Client: A tryptophan on a strand stands out at this site, with a second in a loop and acidic residues nearby. The target is the [ribosomal protein bS18]-alanine N-acetyltransferase from Eubacteriales.

Target sequence: MTGMNSQNRIRYMTDEDVGDVCRIDAASFAKPWQQEEFIKAVHREDTIYLVADSGSAIVGFCGLWCSMEDADLCHIAVAPEQRSQGIATQLLGMAITECEHRGVKRILLEVRASNTAAIHCYHQMGFVQIGIRKKYYSQPKEDALLLEHQITNN

Starting minibinder: MTLRITFKDGRVFVDADDFFGDDDPEDGYLFFDALDYLKELVRDLDDDDEIVVEADGPDREAFKLQRRLDRIRDQ

Predicted complex (target, then binder):
């Protein structure tokens, strides 16, 4: 599945998307990337950077960093006004497919233990908890759950 | 010996004083430039050398950098 629907197309990020991506990043995270970082990410062979394109605007993005048979989910964000509409699930679906195409065997991520909505979304997508990183986050100090999606080679 | 990597204001600084390595740019590295530089440096570390990644509070890149460098070193 390509992750497309009547409202959003999930596709690889390009240089032209980076302005919108930076805005979403800054709205979502305390230490957003500069535009130059996303430009570098887009042009690397060891990353997967995807956007959700509504036809008129970029409404979400995700980024994964691949190393050998592992991938780390490092970025996922949805524009504030577009949250809770399944966009993160659409992004994750394509990310998993692209990881499989590249021979990735597992995808890893960290999530705040209190972020029950994100944890539920990841579980629905086939991620399972494999560990806890004590006091991983600050402000507030909080454990991170380490989640894993094993990619089956069918 | 300790290889220290510091995240500060969205830039990466590498203290390689005890190792043969390049000086940092004045404003630090962008993340992927630091990653490419460090990938080669960590392959040559001795077993008892340490890699320490420090950040100004929570930073999505810092903990993942540590994990990635540890994987490369264990190759």
């Amino acid at each position: 599945m390509t992750g497309m629907n009547s409202q959003n197309r999930i596709r690889y990020m390009t240089d032209e998307d980076v302005g919108d991506v930076c805005r979403i990043d800054a709205a979502s995270f305390a230490k957003p990337w500069q535009q130059e970082e996303f430009i570098k990410a887009v042009h690397r062979e060891d990353t997967i950077y995807l956007v959700a394109d509504s036809g008129s605007a970029i409404v979400g993005f995700c980024g994964l960093w691949c190393s050998m048979e592992d991938a780390d989910l490092c970025h996922i964000a949805v524009a504030p006004e577009q949250r809770s509409q399944g966009i993160a699930t659409q992004l994750l679906g394509m990310a998993i497919t692209e990881c499989e195409h590249r021979g990735v065997k597992r995808i890893l991520l960290e999530v705040r233990a209190s972020n029950t909505a994100a944890i539920h979304c990841y579980h629905q997508m086939g991620f399972v908890q494999i560990g806890i990183r004590k006091k991983y986050y600050s402000q507030p100090k909080e454990d991170a759950l380490l989640l894993e999606h094993q990619i089956t080679n069918n | 010996m300790t290889l220290r990597i510091t995240f500060k204001d969205g830039r990466v600084f590498v203290d390689a004083d005890d190792f043969f390595g390049d000086d940092d740019p004045e404003d630090g590295y962008l993340f992927f430039d630091a990653l490419d530089y460090l990938k080669e440096l960590v392959r040559d570390l001795d077993d008892d050398d340490e890699i320490v990644v420090e950040a100004d509070g929570p930073d999505r890149e810092a903990f993942k950098l540590q994990r990635r460098l540890d994987r490369i070193r264990d190759q």

Consultant: The structures and outcomes we discuss come from a structural model, so they are plausible predictions that no measurement has checked.

Client: What does L30K do, in the loop before the binder's first helix?

Consultant: Predicted affinity is lower. Leucine rests against target Glu36, Glu37 and Lys40. Lysine might seem suited to those acids, but the mutant has no reliable pose to show what it does.

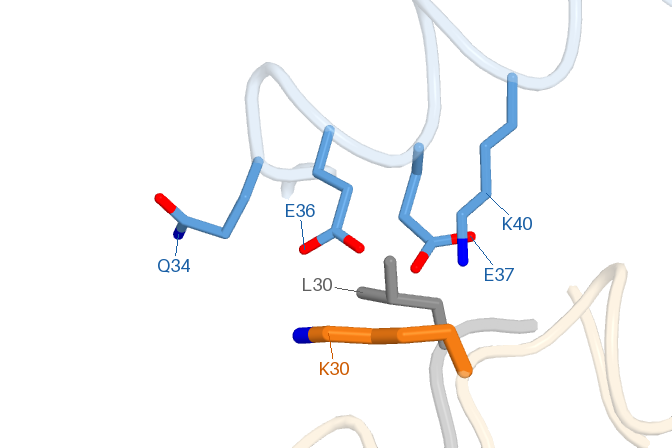
L30K near target Glu36, Glu37 and Lys40, with the old side chain gray, the new one orange and target residues blue. Dashes in these pictures mark polar contacts in a single prediction; the text counts only contacts that most of the models share.

Client: And R67L, in the second helix?

Consultant: The modelled interaction gets much weaker. Arginine forms salt bridges with target Asp72 and Glu110, which leucine cannot make. Their loss probably outweighs any relief from repulsion by target Arg133, though the new pose is uncertain.

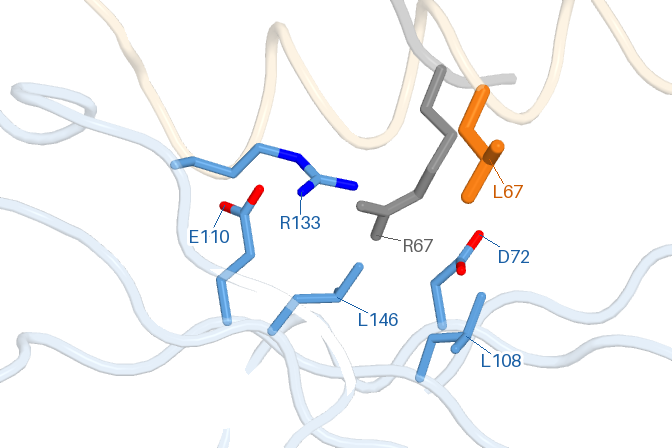
R67L beside target Asp72, Glu110 and Arg133.

Client: How does F31N/L35G/E61R fare?

Consultant: It is a far poorer predicted binder, with no dependable pose. Binder Phe31 and Glu61 both lie against target Trp65, and Glu61 hydrogen-bonds to target Trp33. Glycine could also loosen the first helix, so the cause cannot be singled out.

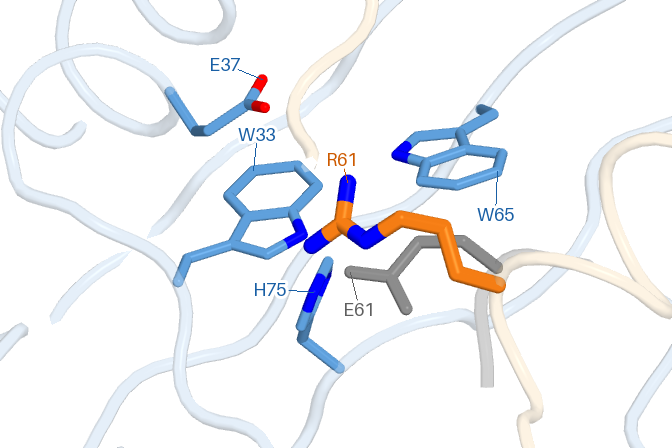
E61R laid onto the earlier design's pose, near target Trp33 and Trp65.

Client: What about R11D/P58L/R60A/Q75M?

Consultant: These replacements are expected to reduce affinity sharply. They remove the arginines that pair with target Glu36 and Asp25, and alter side chains touching target Ser138 and Met68. Lost charge pairing may matter, but the model cannot place this mutant with confidence.

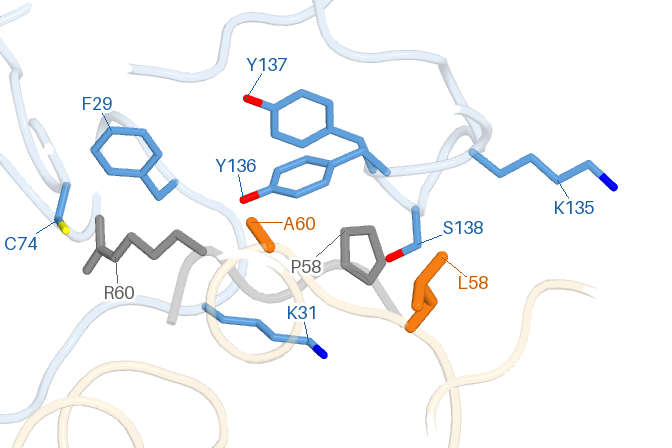
R60A and P58L near target Phe29, Tyr136 and Ser138.

Client: And L30I/F32Y/P58S/F63Y?

Consultant: Predicted affinity is much lower. All the original residues touch the target, with binder Phe32 nestled among target Trp33, Ala41, Arg44, Thr47 and Trp65. An added hydroxyl might fit badly there, but the pose is doubtful and the replacements are not separated.

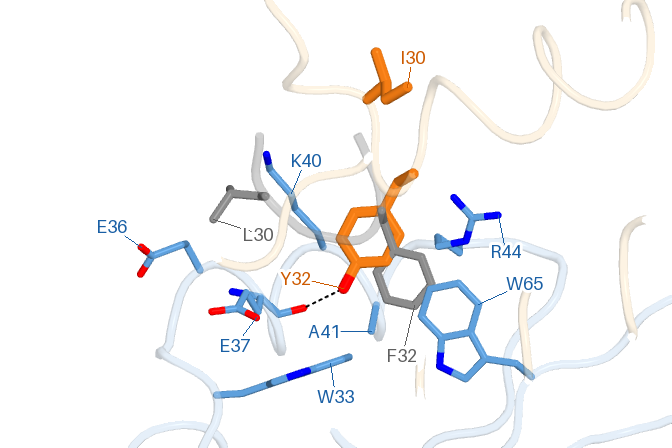
F32Y and L30I near target Trp33, Glu37, Ala41 and Trp65.

Client: What happens with F32I?

Consultant: The modelled interaction gets weaker, and no clear pose emerges. Isoleucine is hydrophobic too, but shorter and branched, so it probably cannot fill the space the ring occupies beside the target's tryptophans.

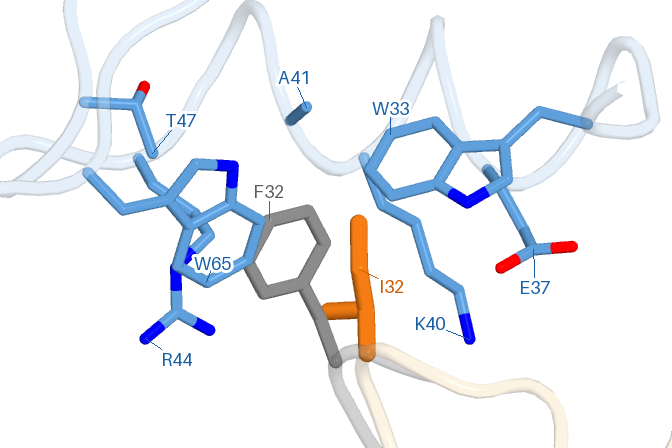
F32I among target Trp33, Ala41, Arg44, Thr47 and Trp65.

Client: How about R4G/L30D/E40K/D56T?

Consultant: That makes a poorer predicted binder, of uncertain placement. Binder Arg4 and Glu40 have no lasting target contact, while Asp56 makes a backbone hydrogen bond to target Lys31. Aspartate at binder position 30 could repel target Glu36 and Glu37, although that is only one candidate.

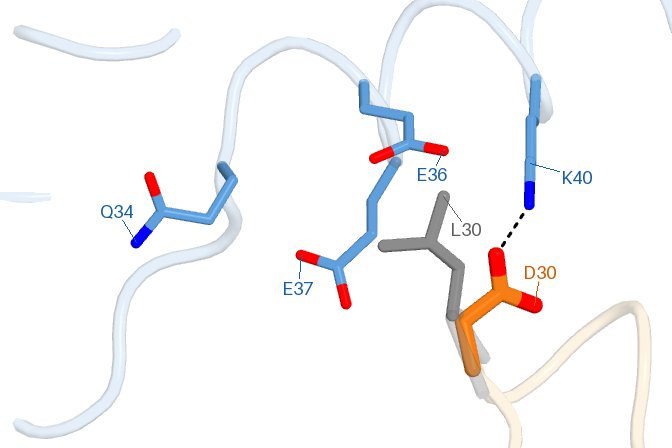
L30D beside target Glu36, Glu37 and Lys40.

Client: And F63L, in the second helix?

Consultant: Predicted affinity is essentially unchanged. Leucine keeps the packing against target Tyr136, adds a backbone hydrogen bond to it and touches target Glu110. A ring seems dispensable here, but the starting design remains the running best.

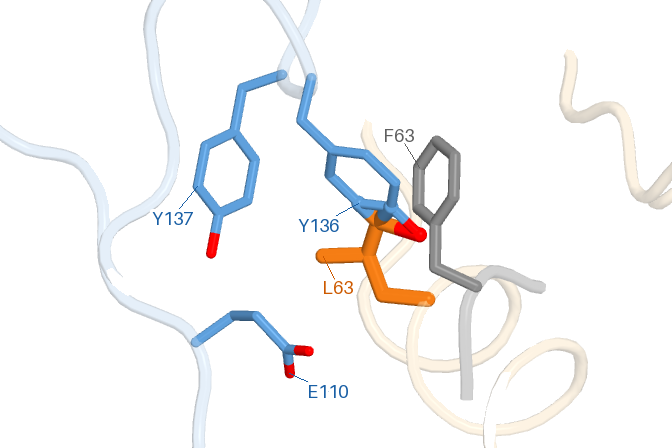
F63L beside target Glu110 and Tyr136.

Client: What does F32Y do alone?

Consultant: It is expected to reduce affinity, and its pose is unreliable. Tyrosine keeps the ring that meets target Trp33 and Trp65 but adds a polar tip. Together with the isoleucine result, this suggests a pocket closely matched to phenylalanine.

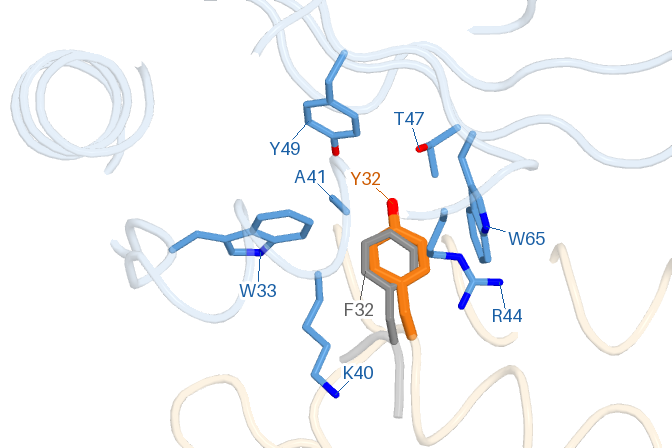
F32Y among target Trp33, Ala41, Thr47 and Trp65.

Client: And R68I, in the second helix?

Consultant: The modelled interaction gets stronger, making this the running best. Arginine pairs with target Asp46 and hydrogen-bonds to the backbone of target Cys66, but sits close to positive target Arg44. Isoleucine gives up those interactions, keeps contact with target Ser67 and settles against target Trp65. Nonpolar packing without the repulsion apparently outweighs the lost bonds.

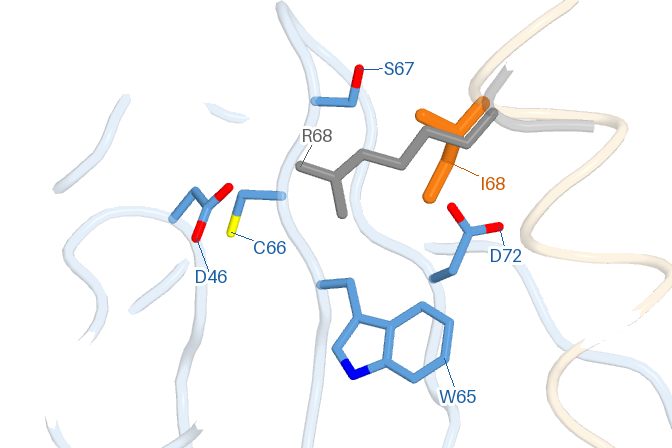
R68I near target Asp46, Trp65 and Ser67.

Client: What comes of adding L30A/R60E/E61Q?

Consultant: Predicted affinity is lower. Alanine touches only target Lys40, while glutamine still lies against both tryptophans but lacks the hydrogen bond to target Trp33. Reversing the charge at binder position 60 loses the pairing with target Asp25, and the side chain shifts from target Phe29 and His75 to Tyr136. Any of these could contribute.

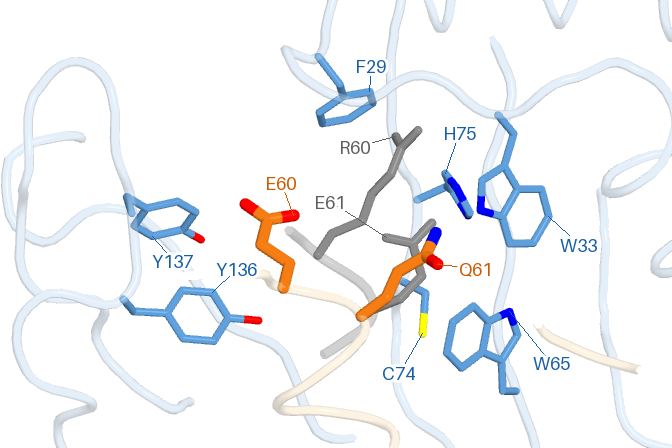
R60E and E61Q near target Phe29, Trp33, Trp65 and Tyr136.

Client: And D33L, in the first helix?

Consultant: It is a much poorer predicted binder. Aspartate forms a salt bridge with target Lys40, whereas leucine finds no stable partner. Binder Leu30 and Phe32 also lose touch with that lysine, suggesting that the charge pair steadies the surrounding packing.

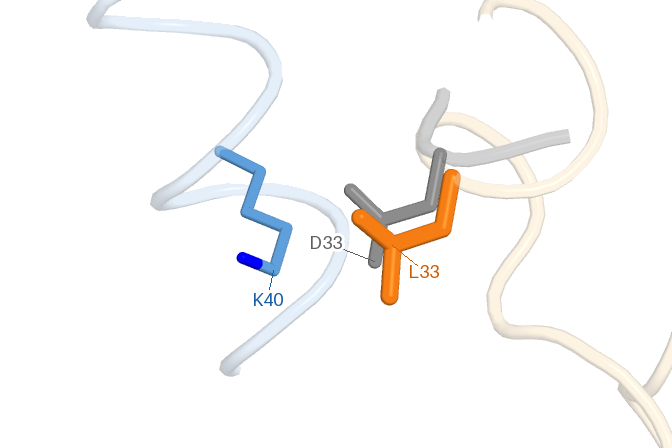
D33L beside target Lys40.

Client: How does E61F/K64I/R71Y turn out?

Consultant: The modelled interaction gets weaker. Phenylalanine packs against target Trp33, Cys74 and His75, but isoleucine loses lysine's salt bridge to target Glu110. Tyrosine trades arginine's bridges to target Asp70 and Asp72 for contact with target Met68. Binder Arg67 also switches from target Glu110 to Asp70, so the acidic patch may be less well matched overall.

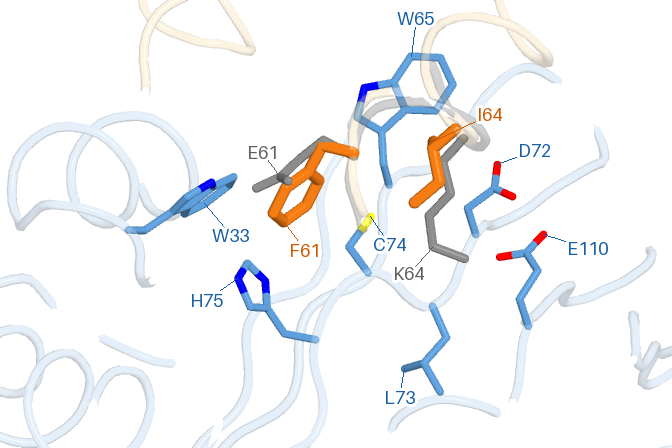
K64I and E61F near target Trp33, Asp72, Cys74 and Glu110.

Client: What about L30K/E61F/I72Y?

Consultant: This combination is expected to enhance affinity and becomes the running best. Phenylalanine gives up the hydrogen bond to target Trp33 but spans target Trp33, Trp65, Cys74 and His75, a largely aromatic surface that plausibly suits a ring. Tyrosine lies against target Ser67 and Met68, where isoleucine only grazes the methionine. Lysine pairs with target Glu36 and Glu37. Since L30K alone lowers predicted affinity in the starting design, context may matter, and no single replacement can take the credit.

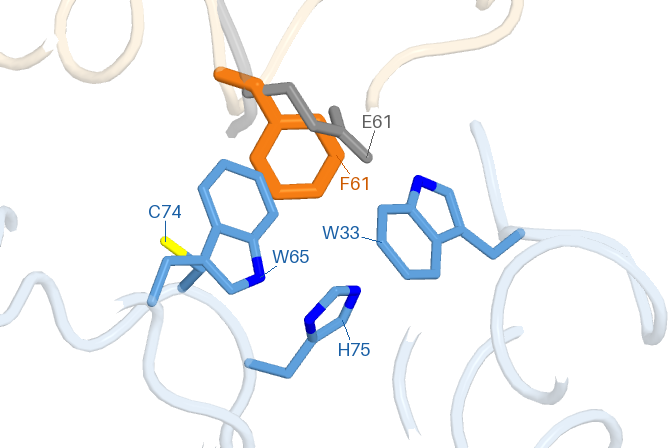
E61F among target Trp33, Trp65, Cys74 and His75.

Client: And R60P/K64A/Y72I on top of that?

Consultant: Predicted affinity is lower. Proline loses arginine's contacts with target Asp25, Phe29 and Lys31. Alanine touches target Asp72 but drops the bonds to target Glu110 and the Leu73 backbone, and isoleucine only brushes target Ser67 and Met68. The losses are too widespread to rank.

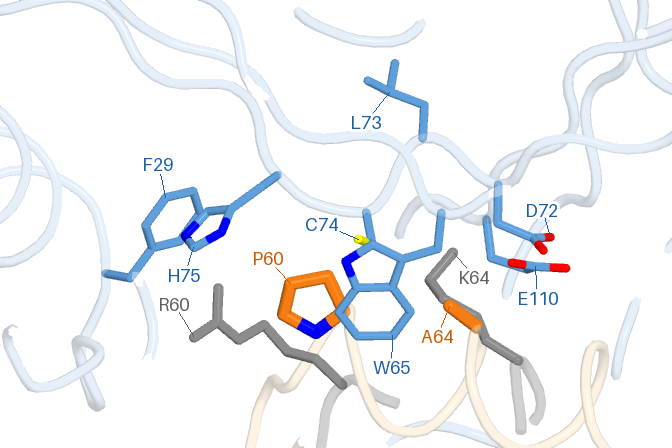
R60P and K64A near target Phe29, Asp72, Cys74 and Glu110.

Client: What does F31I/R60Q/F63P/K64A give?

Consultant: A better predicted binder, and the new running best. Glutamine gives up the bridge to target Asp25 but stays against target Phe29 and hydrogen-bonds to target His75 and the Cys74 backbone. Isoleucine retains contact with both tryptophans, and proline with target Glu110 and Tyr136. Alanine again loses lysine's bonds, which are evidently dispensable in this setting. Glutamine's new bonds may help, but their share is unknown.

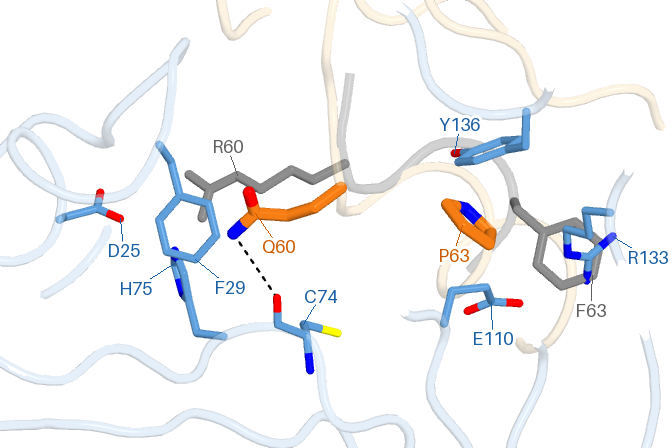
R60Q and F63P near target Phe29, Cys74, His75 and Tyr136.

Client: And R73K, in the second helix?

Consultant: The modelled interaction stays about the same, as does the running best. Neither side chain holds a contact with the target, and the charge is preserved.

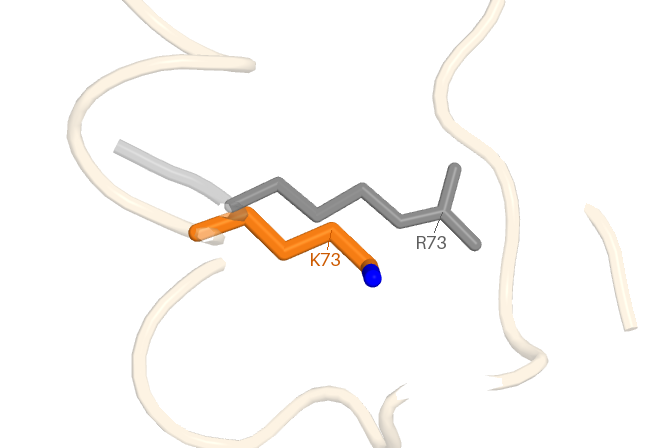
R73K, with no target residue close enough to be drawn.

Client: How does I31P/D59E/F61M/R71Q do?

Consultant: Predicted affinity is far lower. Glutamine hydrogen-bonds to target Ser67 and Asp70 but cannot keep arginine's salt bridges to target Asp70 and Asp72. Proline loses contact with target Trp65, and glutamate loses the backbone hydrogen bond to target Tyr136. Methionine keeps phenylalanine's partners, so the other replacements look likelier causes.

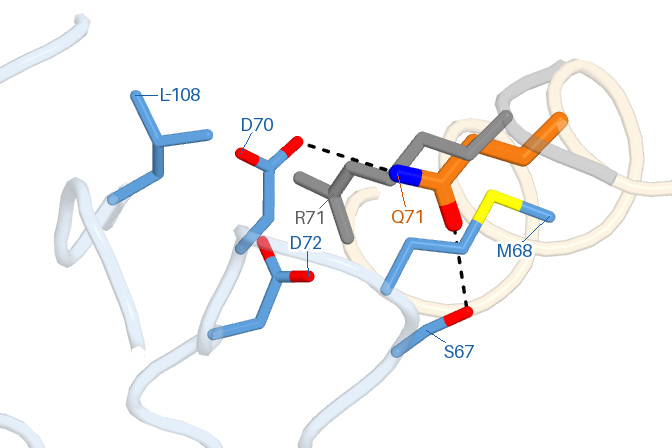
R71Q near target Ser67, Met68, Asp70 and Asp72.

Client: And Q60L/F61I/P63L?

Consultant: Little change in affinity is expected, so the running best stands. Leucine at binder position 60 loses glutamine's hydrogen bonds, and isoleucine no longer reaches target His75. Leucine at binder position 63 adds contact with target Arg133, while binder Leu35 gains packing on target Trp65. These may offset the losses, and glutamine's bonds do not appear essential.

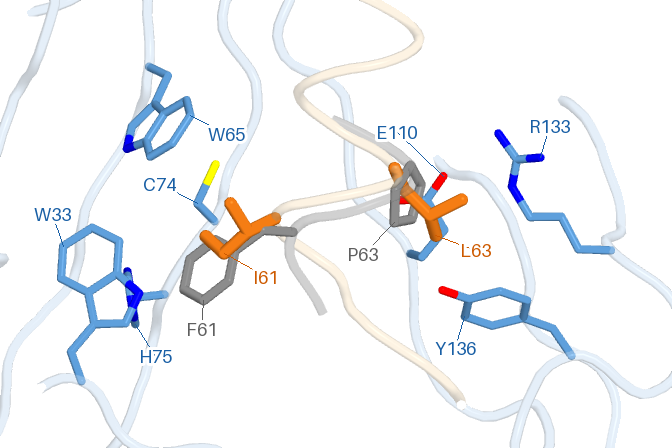
F61I and P63L near target Trp33, Trp65, Arg133 and Tyr136.

Client: Which design is best overall?

Consultant: The one carrying L30K/F31I/R60Q/E61F/F63P/K64A/R68I/I72Y. It is a far better predicted binder than the start, with a confidently modelled interface.

Final sequence: MTLRITFKDGRVFVDADDFFGDDDPEDGYKIFDALDYLKELVRDLDDDDEIVVEADGPDQFAPALQRILDRYRDQ

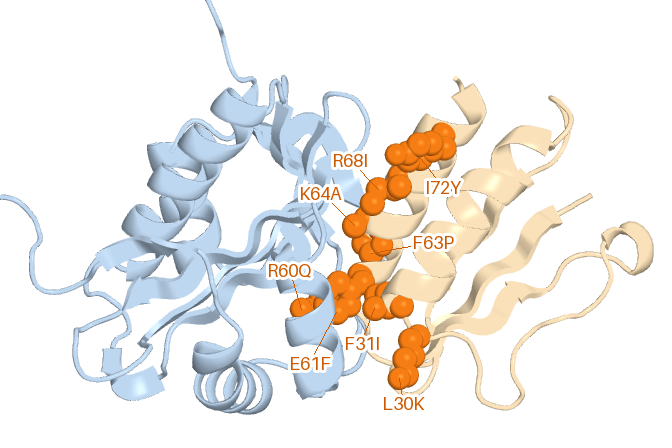
The final complex, with the target pale blue, the binder pale orange and side chains that differ from the start as orange spheres.

Client: So what does this target want from a binder?

Consultant: The predictions favor a hydrophobic center over target Trp33 and Trp65, supplied by binder Ile31, Phe32, Phe61 and Ile68. Position 32 prefers phenylalanine to isoleucine or tyrosine, and position 68 prefers isoleucine to arginine. Position 61 seems to accept more than one nonpolar shape.

Around that center, they favor complementary charges: binder Asp33 against target Lys40, and Arg67 against target Asp72 and Glu110. Binder Arg71, facing target Asp70 and Asp72, also looks worth keeping, although it only changes in combinations. Binder Gln60 near target His75 and Tyr72 against target Met68 fit well, without isolated evidence of benefit. Binder positions 63 and 64 can be small, and the value of Lys30 is unclear, since it ends up near the like charge of target Lys40.

Above all, the predictions argue against reshaping binder Phe32 or exchanging the charges at binder positions 33 and 67 for leucine.